The target is the protein CEBPZOS, from Episquamata.

Target sequence: MNPELARKIFKGVIFVEIIGVTSAYALYAKMDNNQDFRQKMHRRYPSILEVYYKCNEYAGFHGKREKDHKAWLINKS

Starting minibinder: SKEEFKRILINQIERTIELQIELIKVLKELAKLLDEIEKKGEKPSKEEEKEIEKLIKKIIKLLPQIIFSEFIAIILAGKYYKALNA

Folding the sequences together gives this model.
């Protein structure tokens, strides 16, 4: 591999980490505070939402999954 | 309980740090190799180019694992913080 390309990738690792952490925090914050956003995630990125629910349940915070699904059936399409 | 939740959070942070330490080791090896190549002022040998590629492949494998582990840690830390402030 070209050393000049490798230097660019080396510098890029720092930016990928910063962007990744920032995006992960923003995604968590939106999922944790916005039930309608969680419904959107359920439709479009269910595996990411599943991670969120499993982390809550793993930490002992149960019931949010069921409460969300019940609310979505009653209130929206 | 709070104590079990704290233990779960700490364990996840430790896992994330272990992955980050491994990435730092690979980055140090790469930086050293690139500095050596720059100092000699010559084209890299075939062995040097192959070693660079090997180190880059390790980084590419580690980064997704680190970001996923960080996401889990962020979720757990955020829930813990809200529990403390509720």
């Amino acid at each position: 591999m070209n050393p000049e390309l490798a230097r660019k990738i080396f510098k890029g690792v720092i930016f990928v980490e910063i962007i990744g952490v920032t995006s992960a925090y923003a995604l968590y914050a939106k999922m944790d505070n916005n039930q309608d956003f969680r419904q959107k995630m359920h439709r479009r990125y269910p595996s990411i939402l599943e991670v969120y629910y499993k982390c809550n349940e793993y930490a002992g915070f149960h019931g949010k999954r069921e409460k969300d699904h019940k609310a979505w059936l009653i209130n929206k399409s | 309980s709070k104590e079990e939740f704290k233990r779960i959070l700490i364990n996840q942070i430790e896992r994330t740090i272990e992955l980050q330490i491994e990435l730092i080791k690979v980055l140090k090896e790469l930086a050293k190799l690139l500095d050596e190549i720059e100092k000699k002022g010559e084209k890299p040998s075939k062995e040097e180019e192959k070693e660079i590629e090997k180190l880059i492949k390790k980084i590419i494998k580690l980064l997704p694992q680190i970001i996923f582990s960080e996401f889990i840690a962020i979720i757990l830390a955020g829930k813990y913080y809200k529990a403390l402030n509720a």

The structures here are computer models, and every effect on binding is a prediction drawn from them, not a measurement.

The first variant combined L to F at binder position 34 with F to Y at position 71. L34, in the first helix, had touched the target's P3, A6 and R7, while F71, in the second, lay against A24, L27, Y28, M31 and I48. The pair was predicted to impair binding. F34 shifted to the target's L5, A6 and I9, and Y71 hydrogen-bonded to the backbone of I48. The binder also lost contacts with M1 and F10, suggesting that the extra bulk unsettled the fit.

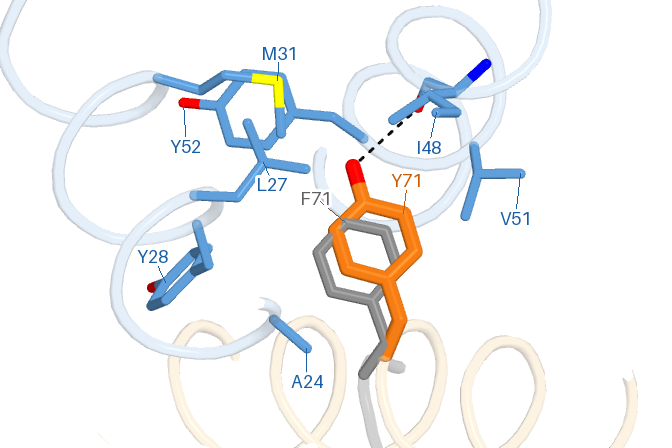
F to Y at position 71 near target A24, L27, M31 and I48, with the old side chain gray, the new one orange and target residues blue. Only one of the repeated predictions is pictured each time, with dashes for its possible hydrogen bonds; the text follows the consensus of the predictions, so the two can differ.

Next came E to Q at position 49 and E to I at position 53, both in the second helix. E49 had formed a backbone hydrogen bond with the target's M1, which E53 only grazed. Predicted binding diminished. Neither new residue kept a steady contact, and the binder's L30 and A31 left the target's F10, so the cost may have come from a shifted pose.

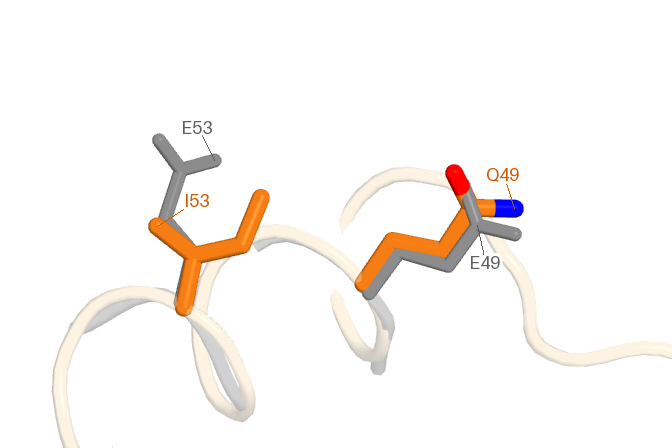
E to Q at position 49 and E to I at position 53, with the old binder overlaid on the new pose and no target residue near enough to draw.

K to I at position 79 replaced a lysine that rested against the target's Y28, N56 and F61, formed a salt bridge with D32 and hydrogen-bonded to N56, though it also sat near the positive K64. This replacement was predicted to impair binding. Isoleucine touched C55, N56 and F61 but could make neither polar bond. The site probably suits lysine's combination of a long nonpolar stem and a charged tip.

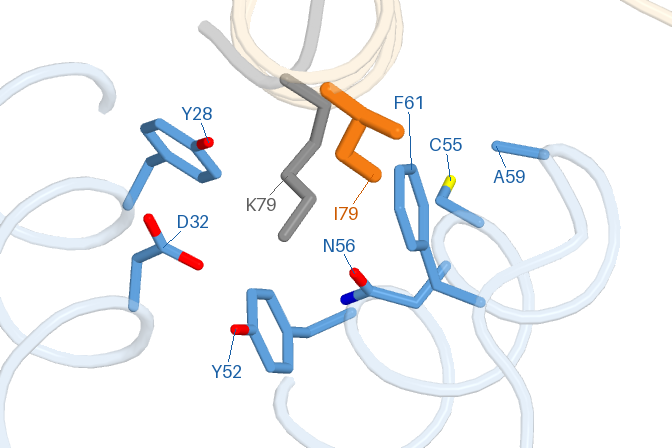
K to I at position 79 among target Y28, D32, C55, N56 and F61.

Near the start of the first helix, F to W at position 5 enlarged a ring that leaned on the target's A59. The model predicted diminished binding. Tryptophan reached F61 as well, but the binder's distant L63 lost touch with the target's E17. A larger ring may have nudged the binder out of place.

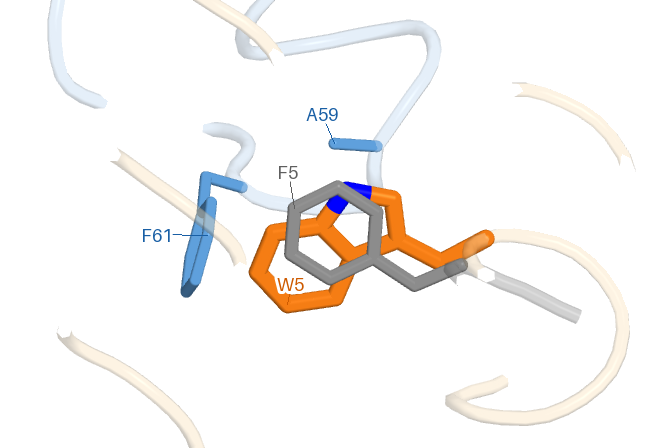
F to W at position 5 beside target A59 and F61.

Another variant paired G to Y at position 78 with K to I at position 82. G78 had only brushed the target's Y28, and K82 had formed a salt bridge with D32. Together they were predicted to impair binding severely. Y78 met the target's Y28 and I82 met F61, but the binder's I74 came away from A24, Y25 and Y28. Putting a ring where glycine had left room may have pried the helices apart, though the two replacements were not separated.

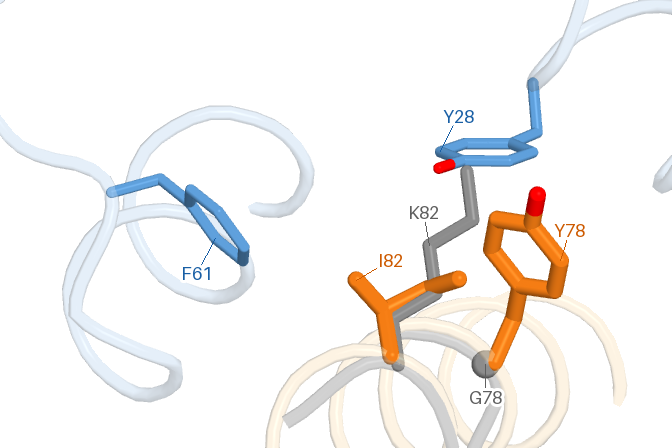
G to Y at position 78 and K to I at position 82 near target Y28 and F61, with the old binder overlaid on the new pose.

F to Q at position 5 was tried with I to F at position 66. The old residues had rested on the target's A59 and skimmed its E17, respectively. Binding was predicted to diminish. Q5 added a hydrogen bond to the backbone of A59, and F66 lay against E17 and V21. These gains leave the outcome unexplained.

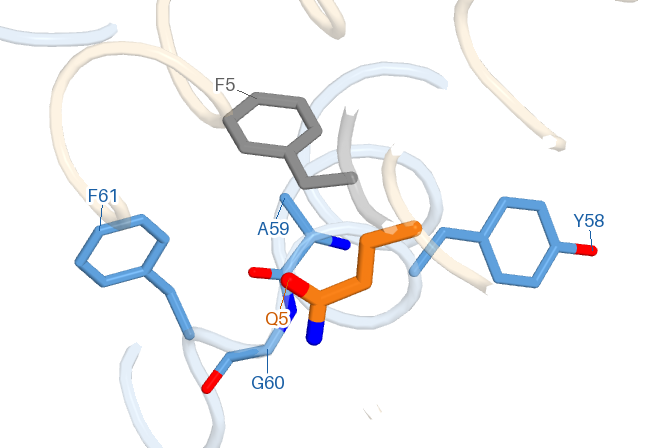
F to Q at position 5 near target Y58, A59 and F61.

K to T at position 82, on its own, replaced the lysine paired with the target's D32. Predicted binding was essentially unchanged. Threonine gave up the salt bridge and settled against the target's F61, suggesting that this charge pair was dispensable.

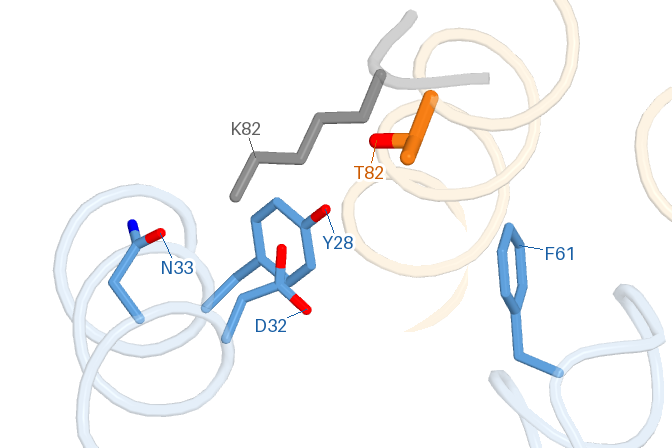
K to T at position 82 near target Y28, D32 and F61.

The next variant joined F to V at position 5 with I to N at position 75. F5 had touched the target's A59, and I75 had sat against Y28, Y52 and C55. This combination was predicted to boost binding and became the running best. V5 touched both Y58 and A59, while N75 lay against Y28, V51 and C55. New hydrogen bonds linked the backbones of binder S1 and target Y58, and joined binder Q20 to target E17. The smaller valine may have let the binder sit closer, but the gain belongs to the pair.

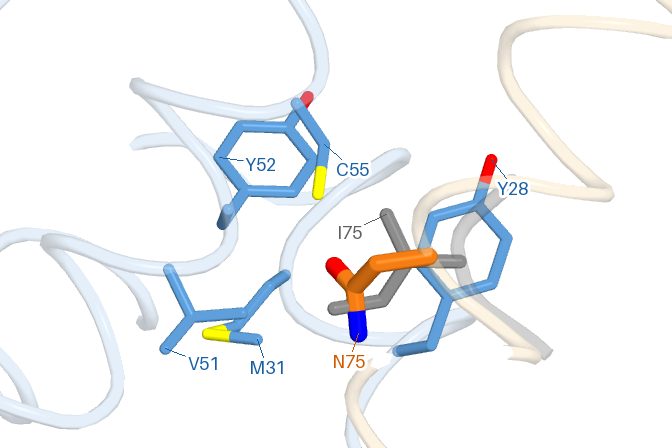
I to N at position 75 among target Y28, V51, Y52 and C55.

With V5 and N75 carried forward, A to K at position 83 lengthened a side chain resting on the target's F61. It was predicted to diminish binding relative to the running best. Lysine kept that contact and hydrogen-bonded to the backbone of A59, but the binder's S1 and Q20 lost their hydrogen bonds and its I8 left the target's Y58. The long side chain probably disturbed the seating of the first helix.

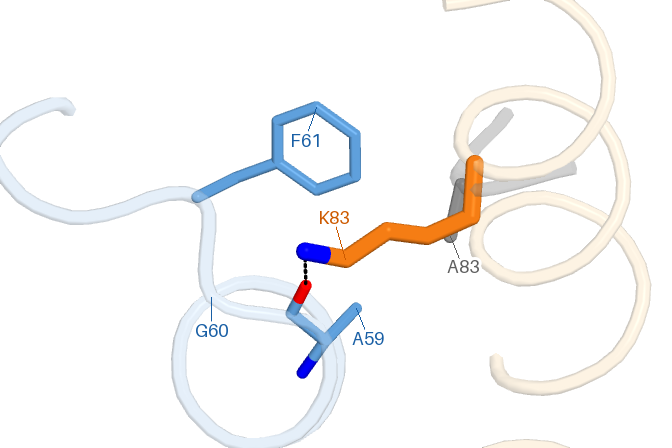
A to K at position 83 beside target A59, G60 and F61.

A to Q at position 86 altered the binder's terminal residue, which had no stable contact with the target. Predicted binding diminished sharply. Glutamine reached the target's F61, while the binder's A83 lost that contact and its Q20 and L63 left E17. Q86 may have competed with A83, although this hardly explains so large an effect.

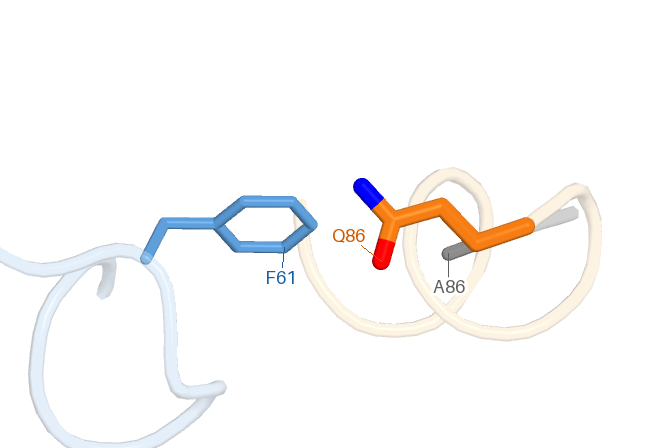
A to Q at position 86 next to target F61.

E to K at position 38 came with A to E at position 83. At the outset, E38 had formed a salt bridge with the target's R7, and in the running best A83 lay on F61. The variant was predicted to impair binding greatly. Both new side chains made only glancing contact with those partners. A lysine facing arginine and a carboxylate facing an aromatic ring are both plausible liabilities.

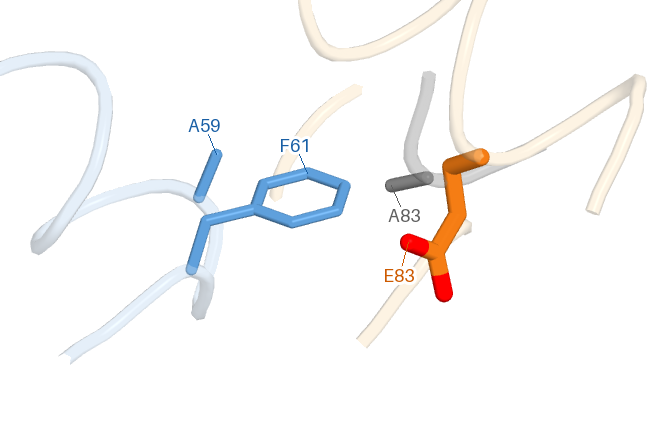
A to E at position 83 near target A59 and F61.

K to E at position 82 reversed the charge of a residue that, in the running best, touched the target's F61 and sat close to its K64. The reversal was predicted to improve binding, and this variant became the running best. Glutamate kept the F61 contact and removed the like-charge pairing with K64, but created another with D32. Relief from K64 may have mattered more, though the contacts alone do not settle it.

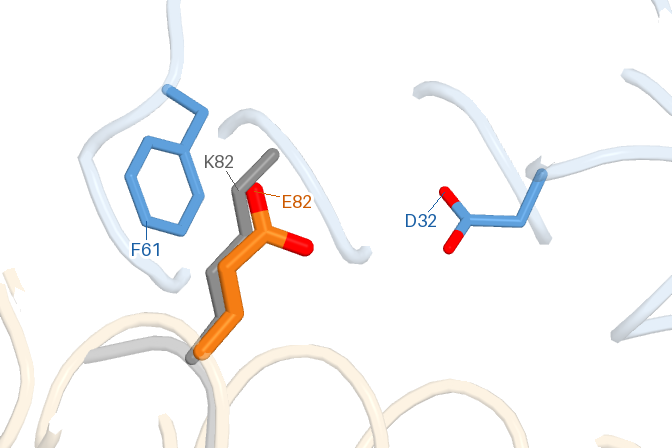
K to E at position 82 near target D32 and F61.

On the design now carrying V5, N75 and E82, V to D at position 5 was combined with L to K at position 63. V5 had touched the target's Y58 and A59, and L63 its V16 and E17. A large loss of binding was predicted. K63 gained a salt bridge to E17, but D5 lost A59, and the hydrogen bonds from the binder's S1 and Q20 disappeared. Placing charges against partly nonpolar surfaces probably cost more than the bridge returned.

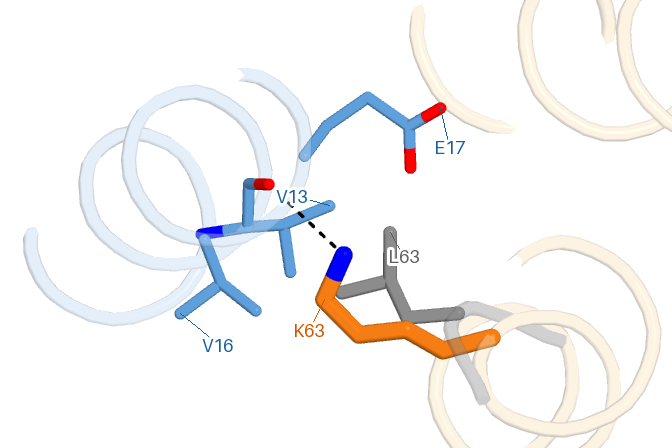
L to K at position 63 beside target V13, V16 and E17.

F to V at position 71 and I to W at position 74 changed the middle of the interface. F71 had nestled among the target's A24, L27, M31, I48 and V51, with I74 against A24, Y25 and Y28. These replacements were predicted to diminish binding heavily. V71 retained only A24, and W74 only Y25. Valine was likely too short to fill the hydrophobic pocket, and tryptophan may have been too broad for the neighboring surface.

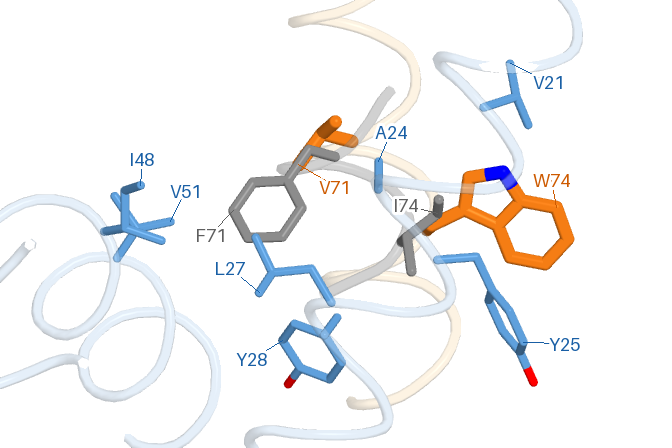
F to V at position 71 and I to W at position 74 among target A24, Y25, L27, Y28, I48 and V51.

E to R at position 70 was paired with K to L at position 79. E70 had touched the target's V21 near the similarly charged E17. K79 had bonded to D32 and N56 while lying along Y28, Y52, C55 and F61. The prediction was for much impaired binding. R70 formed a salt bridge with E17, but L79 lost both polar bonds along with Y28 and Y52. The earlier isoleucine result makes the loss of lysine a likely contributor, although arginine's effect was not isolated.

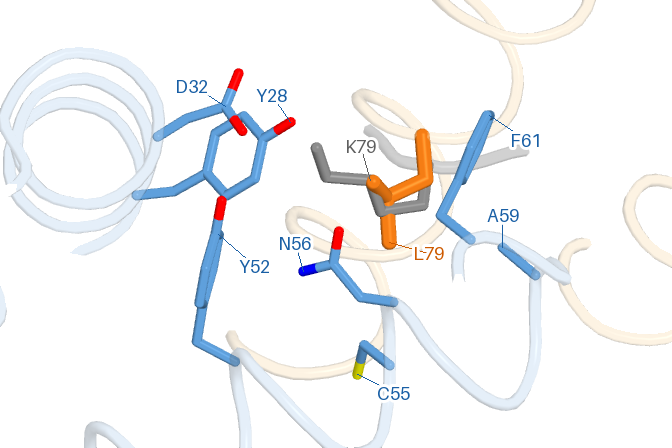
K to L at position 79 among target Y28, D32, Y52, C55, N56 and F61.

L to Y at position 63 put an aromatic ring where leucine had met the target's V16 and E17. This was predicted to impair binding markedly. Tyrosine kept only V16, the binder's L27 and L30 left the target's F10, and its L27 also left V13. The ring probably did not fit, pushing the first helix off its hydrophobic footing.

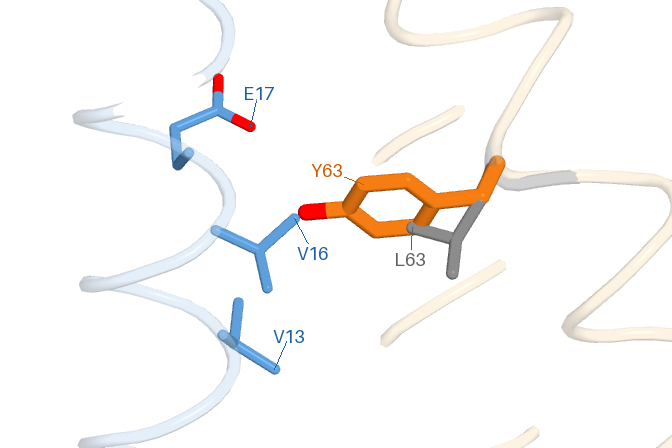
L to Y at position 63 near target V13, V16 and E17, with the old binder overlaid on the new pose.

The best design overall carried F to V at position 5, I to N at position 75 and K to E at position 82. It was predicted to bind far better than the starting design, with a confidently modeled interface.

Final sequence: SKEEVKRILINQIERTIELQIELIKVLKELAKLLDEIEKKGEKPSKEEEKEIEKLIKKIIKLLPQIIFSEFIAINLAGKYYEALNA

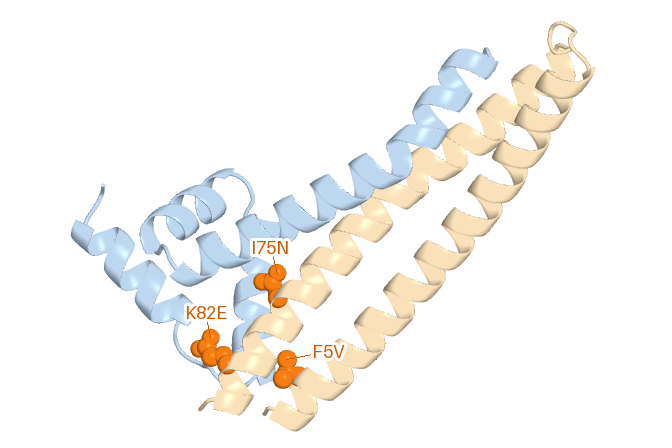
The final complex, with the target pale blue, the binder pale orange and the side chains that differ from the start as orange spheres.

For this target, the predictions favor a binder with closely fitted nonpolar side chains along two helices. Binder L27, L30, A31, L34 and I56 cover the target's stretch from M1 to V13, and L63 suits V16 better than tyrosine does. In the middle, F71 fills the pocket around the target's A24, L27, M31, I48 and V51, flanked by I74 on Y25 and Y28. Binder position 79 favors lysine, which can lie along aromatic residues while bonding to the target's D32 and N56.

Around the target's Y58, A59 and F61, the models favor compact residues: valine at binder position 5, supported only together with asparagine at 75, and alanine at 83 and 86. Position 82 favors glutamate over lysine. The predictions argue against extra bulk at 5, 63, 83 and 86, against a purely nonpolar residue at 79, and against adding a hydrogen bond or salt bridge at the expense of existing packing.